# Design review: a minibinder against a bacterial ribosomal protein

The target is a bacterial ribosomal protein, or possibly one domain of it: MHVRVTKSEQQVSGLRQARVGSRKPHRNLVAWQIAMDLASSVYRVTAAFPKEEIYGLVSQMRRAAVSVSSNIAEGAADRTAQQFVNFLSNAIGSLNELDTQLELALRLCYLSQEDYNRLQSTVDECLAVAYGLKKSLRLKGLTSKGSLGGPKHA

The starting design is a helical minibinder of 90 residues: DFEEDFKEYFNSQDDEEKKKFKKHGARYAKAVKELAKEDGGDDDDDDDFESDEEYEDYYENLSDEEFYKKYMKSYKKGEKLIKRRAKAAQ

Backbone model:
């Protein structure tokens, strides 16, 4: 079979890449897309935090936000269902840390109520999709004991 | 190391900035204590203050070394609270 190279892959800057075997499955995941938006928003709001928090909440919140998307991406990269579940658990843990960090930032008056509500809504949305994916993968594990069943992409 | 980076940063500030830092530290300690109480948390607090003004007055009168130790204790309590809540939510 011949190698497939699409025109769109070659249009970017004239640089090019062989695409055989190359894929980025996480980019199709809603959870990853939300996690990237969340990280961008966290970086934007924490840029306005007091300098006293550079090594405190700023560093903590940015680390947690990046951890969400990084874990989702790593889990999606040719992992077993159980490995993917483990990475999703780490991402959910980081989302739940952000939940409390956002509440602290609100109580400390570093965030407006409007920004707090928007960020918490994004955290909740990411959590819902990540839990749904995790549950789907676990049900696949249960069904594989008696018959085959595959998880659906989120 | 966070603890070393924080200490160097704090010690490099002039006296006016250190006072602002102590004020922020008081508010942080209060926020962590209040969240811990809402969760039914532990009773091991050294501070029994109810208002921002009481926390701020206490912290602003600490020496730099006393403030550093108190703030690091509050910060670690905050990290523990964040991790505990995250684990409970899973």
């Amino acid at each position: 079979m011949h190698v497939r190279v699409t025109k769109s892959e070659q249009q970017v800057s004239g640089l090019r890449q062989a695409r055989v075997g190359s894929r980025k499955p996480h980019r199709n995941l809603v959870a990853w897309q939300i996690a990237m938006d969340l990280a961008s928003s966290v970086y934007r709001v924490t840029a306005a935090f007091p300098k006293e928090e550079i090594y405190g909440l700023v560093s903590q919140m940015r680390r947690a936000a990046v951890s969400v998307s990084s874990n989702i991406a790593e889990g999606a990269a040719d992992r077993t269902a159980q490995q993917f579940v483990n990475f999703l658990s780490n991402a959910i843990g980081s989302l739940n840390e952000l939940d409390t960090q956002l509440e602290l930032a609100l109580r400390l008056c570093y965030l407006s109520q409007e920004d707090y509500n928007r960020l918490q809504s994004t955290v909740d949305e990411c959590l819902a999709v990540a839990y749904g994916l995790k549950k789907s993968l676990r049900l696949k594990g249960l069904t594989s004991k008696g018959s085959l069943g595959g998880p659906k992409h989120a | 190391d966070f603890e070393e980076d924080f200490k160097e940063y704090f010690n490099s500030q002039d006296d006016e900035e250190k006072k602002k830092f102590k004020k922020h530290g008081a508010r942080y300690a209060k926020a962590v204590k209040e969240l811990a109480k809402e969760d039914g948390g532990d009773d091991d607090d050294d501070d029994d203050f109810e208002s921002d003004e009481e926390y701020e007055d206490y912290y602003e009168n600490l020496s730099d070394e006393e403030f550093y130790k108190k703030y690091m204790k509050s910060y670690k309590k905050g990290e523990k609270l964040i991790k505990r809540r995250a684990k409970a939510a899973q």

The site spans two stretches of the target. One runs from K51 to R63 and includes acidic E52 and E53, aromatic Y55 and polar Q60. The other is a helical face from S89 to L108, where hydrophobic L104 and L108 lie beside charged E103 and R107. Binder helix 1 meets the first stretch, while helices 2 and 4 reach both.

Every structure here is modelled, and every binding outcome is a prediction from scoring that model, not a measurement. Each mutant is made from the best design so far, called the template, and compared with it.

## Target Y55 and the helical face

D5E with A86F is expected to hurt binding greatly. In the template, helix 1 residue D5 rests on target Y55, and helix 4 residue A86 lies against target N96 and E97. A phenyl ring may not fit where a methyl group sits, but the mutant cannot be placed reliably, so crowding is only an inference. The starting design remains the template.

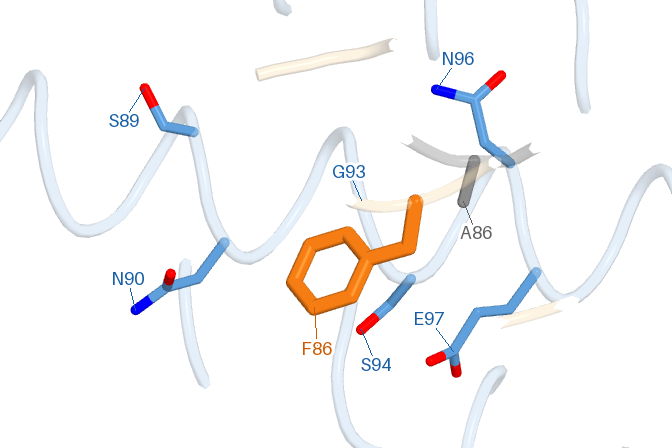
A86F near target G93, N96 and E97, with the old side chain gray, the new one orange and target residues blue. Dashes in these pictures mark polar contacts in a single prediction; some don't hold up in repeat predictions, and the text doesn't count them.

With D5M and R27W, predicted affinity decreases. Binder M5 lies against target Y55 as the aspartate does, and W27 on helix 2 only grazes target L108, like the arginine. Binder F2 even gains contact with target G56, so the contacts do not explain the decline. Neither mutation is kept.

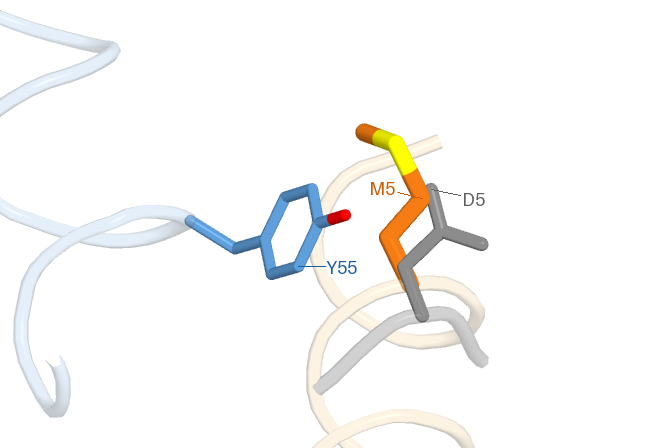
D5M beside target Y55.

Y71F and R85E are predicted to impair binding severely and are dropped. Both sit on helix 4, where Y71 only brushes target E53, but R85 lies on target T100 and forms a salt bridge with E103. No dependable complex emerges. A plausible cause is the charge reversal, which would set a glutamate against a glutamate.

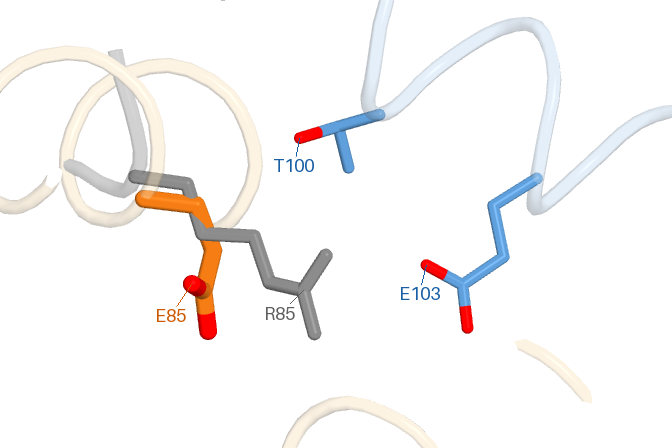
R85E with target T100 and E103.

The mutant carrying Y9I and L35K is far inferior by the score, and the template stands. Y9 on helix 1 normally touches target Y55 and hydrogen bonds to the K51 backbone, while L35 on helix 2 nestles among target E103, L104 and R107. Isoleucine lacks the hydroxyl, and lysine would put positive charge beside a leucine and an arginine. Either could matter, though the mutant's placement is uncertain.

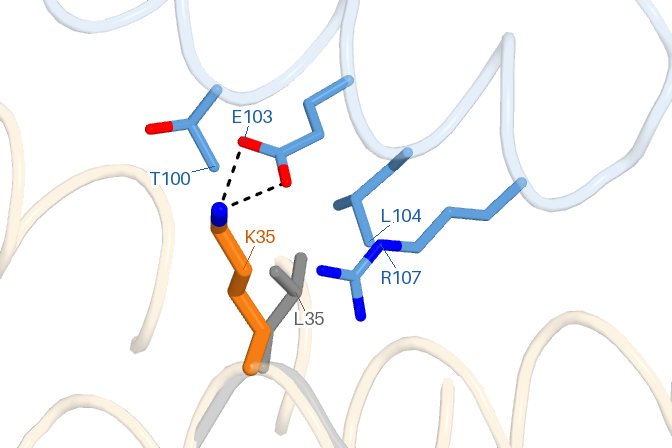
L35K among target T100, E103, L104 and R107.

Pairing Y75L with Q90F sharply decreases predicted affinity, so neither carries forward. Y75 on helix 4 covers target G56 and hydrogen bonds to Q60, whereas leucine finds no lasting partner. The binder's terminal Q90 touches target I92 and bonds to the S89 backbone, whereas phenylalanine merely skims target Y131. A new contact between binder F6 and target Y55 apparently cannot offset these losses.

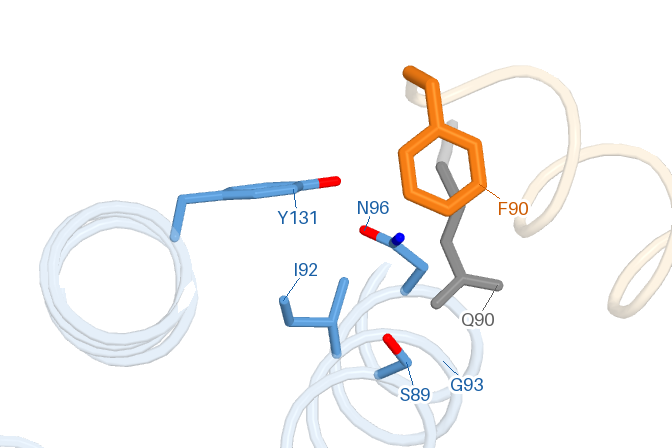
Q90F with target S89, I92, N96 and Y131.

## Charged edges and the patch around target L104

Together, F2L, E17R, V32A and R85W are expected to hurt badly, and all are discarded. In the template, F2 meets target Y55 and V32 lightly touches target L104. Binder E17, on helix 2, and R85 form salt bridges with target K51 and E103 respectively. Losing both charge pairs may be the main cost, but there is no trustworthy mutant complex to check.

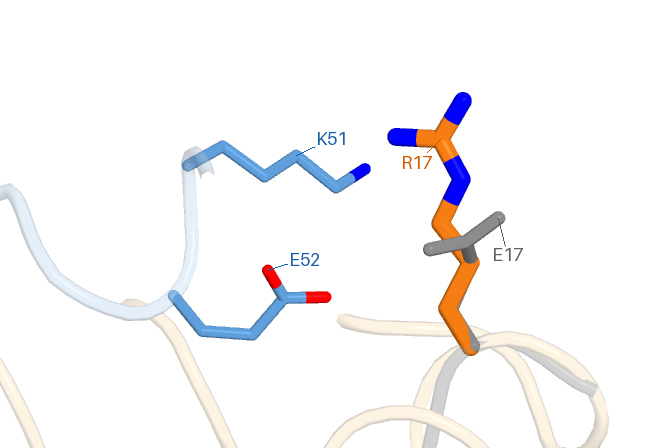
E17R near target K51 and E52, with the mutant laid onto the template's pose.

L35V with I82E is predicted to impair binding greatly and is also set aside. I82 on helix 4 sits among target E97, T100, Q101 and L104. Glutamate there would probably bury a charge near acidic E97, while valine at binder position 35 would have less reach toward target L104. The model settles on no clear binding arrangement.

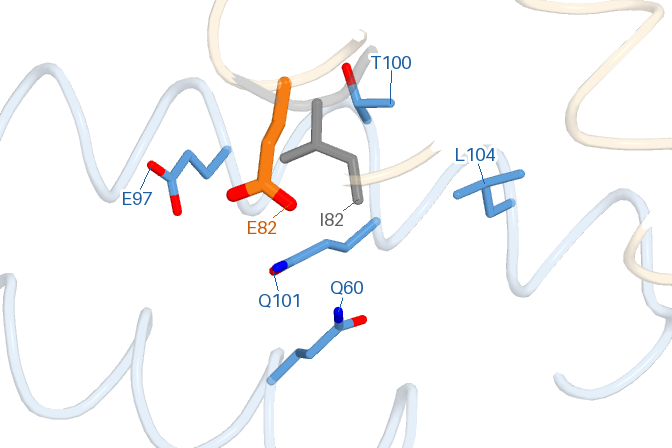
I82E laid onto the template's pose, among target Q60, E97, T100, Q101 and L104.

With F2D, D5E, A31V and L35M, predicted affinity increases, and this mutant becomes the template. On helix 1, position 2 trades contact with target Y55 for a salt bridge to R63, while E5 stays on Y55. On helix 2, V31 reaches target L104 and R107 as well as L108, and M35 keeps the leucine's partners.

Nearby, binder Y28 gains contact with target L104 as I82 loses it, and binder R85 comes close to the like charge of target R107. The new charge pair and the fuller hydrophobic packing are both plausible contributors, but neither is isolated.

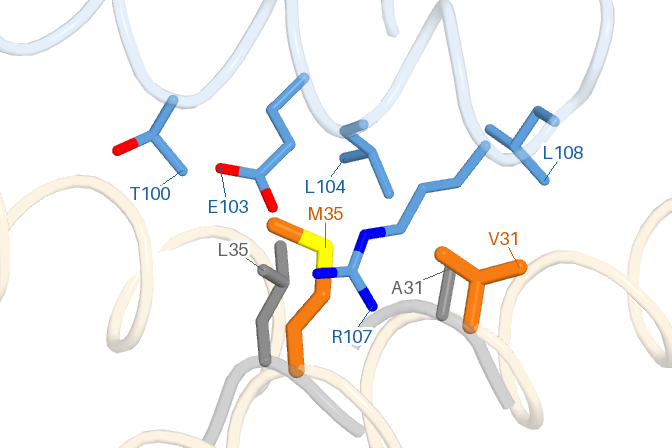
L35M and A31V against target E103, L104, R107 and L108.

The combination of F21A, Y28K, I82L and Q90K is far inferior by the score and is not retained. On helix 2, A21 nearly loses the ring's contact with target E52, and K28 leaves target L104 for L108 and a salt bridge with E53. Binder L82 exchanges target E97 for L104, while K90 gives up target S89 and I92 and only grazes Y131. The new salt bridge and added helix 1 contacts seem too little compensation.

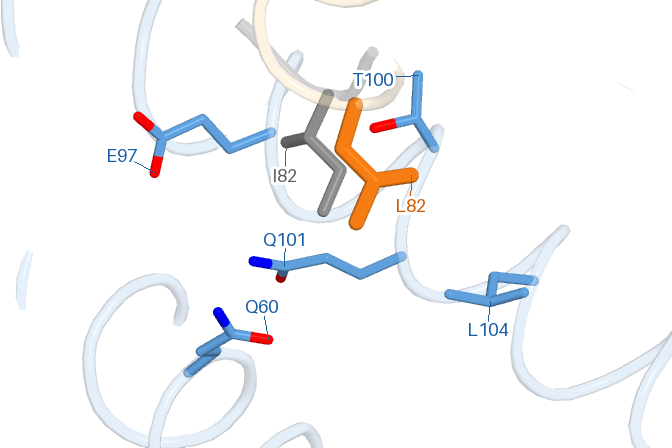
I82L with target E97, T100, Q101 and L104.

E5L, F6K, V31A and L81Q are expected to hurt, leaving the template as it is. Binder L5 and K6 both lie on target Y55, and position 81 has no stable target contact in either form. A31 retains only a faint touch on target L104, R107 and L108, although M35 gains target T100. Thinner packing at position 31 is the visible loss, but the other mutations could equally be responsible.

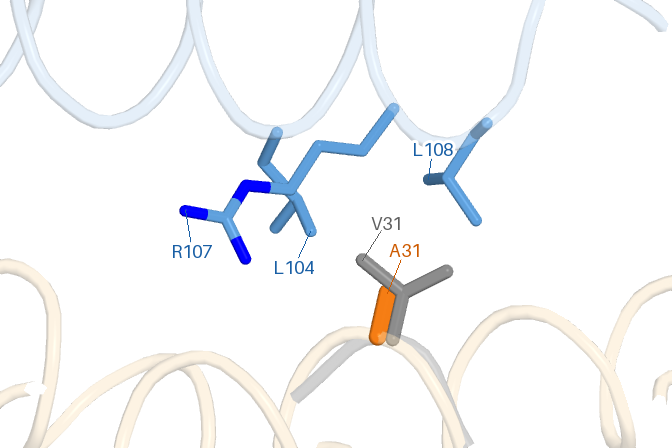
V31A facing target L104, R107 and L108.

Predicted affinity decreases steeply for Y9F, H24W, L81H and I82V, and none is kept. Template H24, on helix 2, lies on target E52 and hydrogen bonds to Y110, and tryptophan may be too bulky there. Binder V82 would offer less surface to target E97, T100 and Q101, and F9 lacks a hydroxyl near target Y55. Without a reliable complex, these explanations remain tentative.

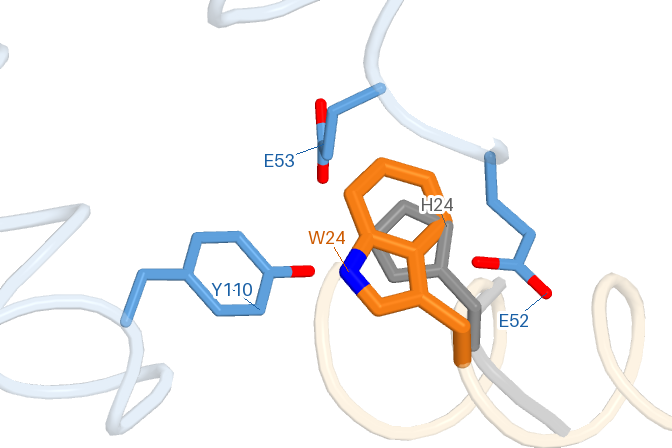
H24W laid onto the template's pose, near target E52, E53 and Y110.

## The binder's ends and the rim at target K51 to E53

E17Q with A89K leaves predicted affinity about the same. Binder Q17 removes a negative charge near target E52, and K89 on helix 4 keeps the alanine's contact with target N96 while adding a salt bridge to D99. Both look favorable, but charges at an interface edge may be largely screened by water. The template is unchanged.

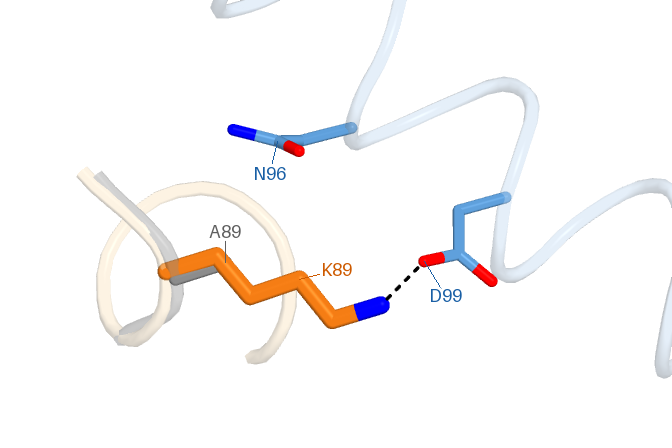
A89K beside target N96 and D99.

D1S and M72N are predicted to improve binding, and both enter the template. Neither the N-terminal residue nor position 72 on helix 4 holds a steady target contact, before or after. Elsewhere, binder Y9 and E17 settle against target K51 and binder Q13 hydrogen bonds to it, while Y75 lets go of target Q60. The benefit is presumably indirect, perhaps a small shift in how the helices sit.

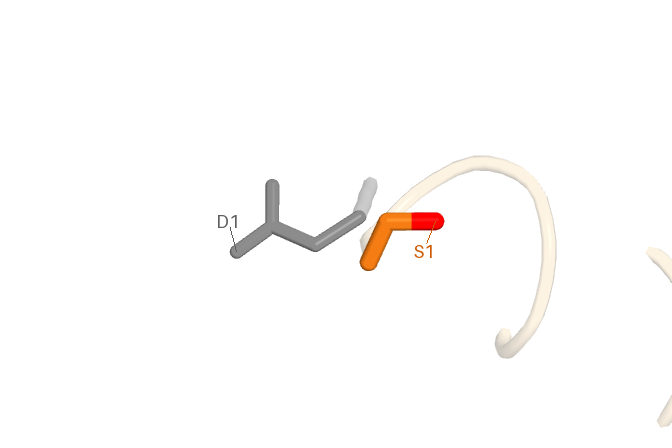
D1S, with no target residue close enough to be drawn.

The mutant with F21Y and D57K is inferior by the score and goes no further. Binder Y21 rests on target E52 just as phenylalanine does, and position 57 on helix 3 stays out of the interface. However, binder Y9 loses target K51 and I54, and the hydrogen bond from Q13 to K51 disappears. This loosening of the rim may account for the result.

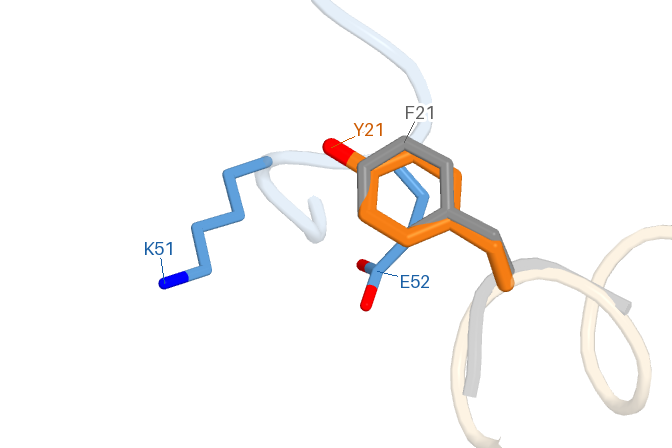
F21Y next to target K51 and E52.

H24V with Y71R is expected to help, and the pair forms the new template. Binder V24 keeps target E52 and exchanges Y110 for E53. R71 only skims target E52, Y55 and G56, where the tyrosine grazes G56 alone. Binder Y75 now leans on target E53, while E17 packs less against K51. A compact residue at 24 and a positive charge near this acidic rim may both suit it, though their effects cannot be separated.

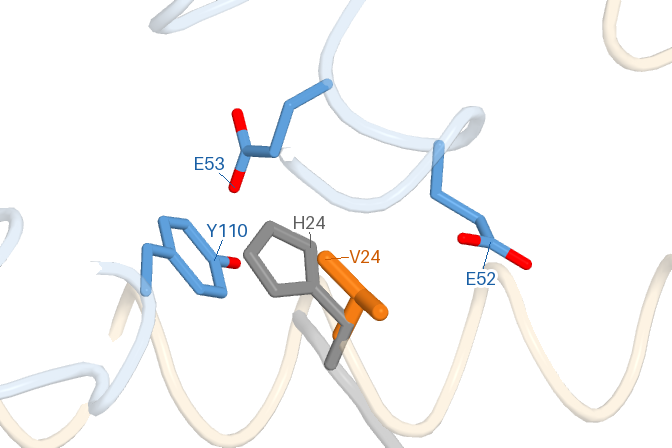
H24V with target E52, E53 and Y110.

## Across the site, from target Q60 to L108

V31E, M35Q, E79N and I82T are predicted to impair binding severely and are rejected. Binder V31 and M35 cover the patch at target L104, I82 lies against target T100 and its neighbors, and E79 on helix 4 hydrogen bonds to target Q60. The mutant has no credible docked position. Making the hydrophobic side chains polar probably weakens the central packing, and the shorter N79 may not reach its partner.

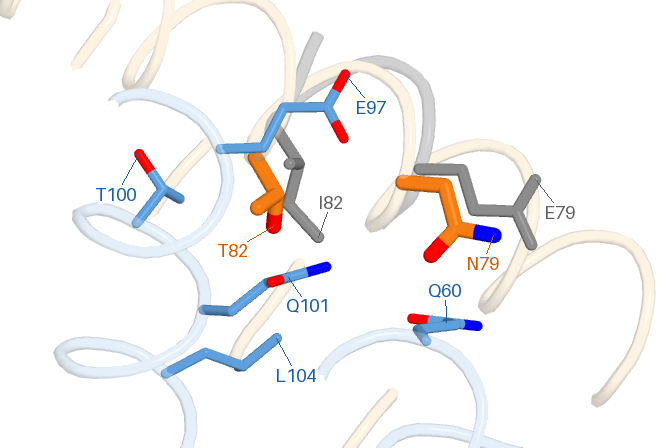
I82T and E79N laid onto the template's pose, near target Q60, E97, T100, Q101 and L104.

For D2F, F21Q, V24Y and E38Y, predicted affinity decreases greatly, so the template holds. Its D2 touches target Y55, hydrogen bonds to S59 and pairs with R63, whereas phenylalanine only rests on S59. Y38 on helix 2 forfeits the glutamate's salt bridge to target R107. Binder Q21 keeps target E52 and Y24 reaches P50, E52 and Y110, but binder Q13 and E17 lose their bonds to target K51. The added packing seems a poor substitute for these polar links.

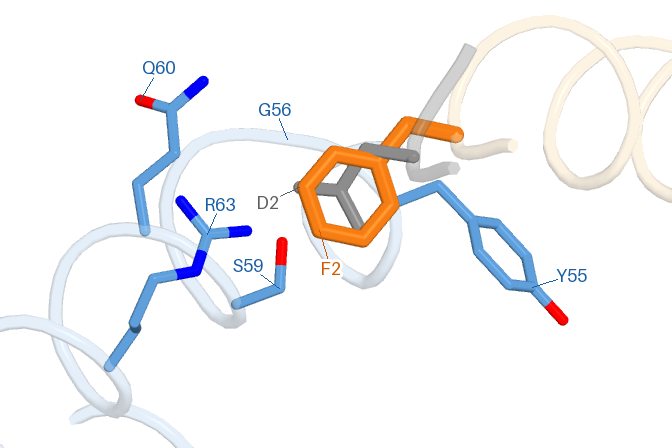
D2F with target Y55, S59 and R63.

V31A with E56I is about level by the score and is not adopted. Binder A31 keeps target L108 but loses L104 and R107, while position 56 on helix 3 remains outside the interface. Neighboring binder V32 moves onto target L104, which may compensate. Valine at 31 therefore appears dispensable in this setting.

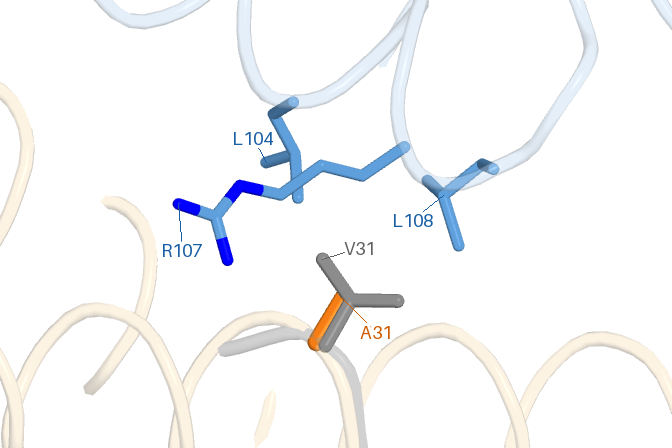
V31A beside target L104, R107 and L108.

## The whole interface

The best design carries D1S, F2D, D5E, H24V, A31V, L35M, Y71R and M72N. It is far superior to the start by the score, and its interface is modelled with confidence.

Its sequence is: SDEEEFKEYFNSQDDEEKKKFKKVGARYAKVVKEMAKEDGGDDDDDDDFESDEEYEDYYENLSDEEFYKKRNKSYKKGEKLIKRRAKAAQ

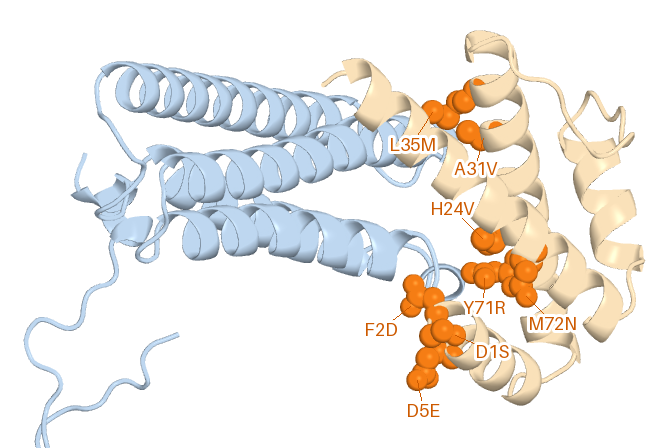
The final complex, with the target pale blue, the binder pale orange and side chains that differ from the start as orange spheres.

Because every mutant combines mutations, the preferences at single positions are inferences. At the center, the predictions favor hydrophobic cover for target L104 and L108, supplied by binder Y28, valine or alanine at 31, and methionine or leucine at 35. Along target N96 to Q101, they favor binder I82 and a small residue at 86. Every mutant replacing I82 fares much worse, even with leucine or valine there.

Around that center, the predictions favor complementary charges: binder D2 with target R63, E17 with K51, E38 with R107 and R85 with E103, although glutamine appears tolerable at 17. They also favor hydrogen bonds from binder Q13, Y75, E79 and Q90 to target K51, E53, Q60 and the S89 backbone respectively. Binder Y9 supplies a ring for target I54 and Y55, while F21 and compact V24 cover target E52.

The predictions argue against charged or polar residues at binder positions 35 and 82, large rings at 24, 86 or 90, and removing the charges at 2, 38 or 85. They favor preserving these contacts over simply adding salt bridges at the edge.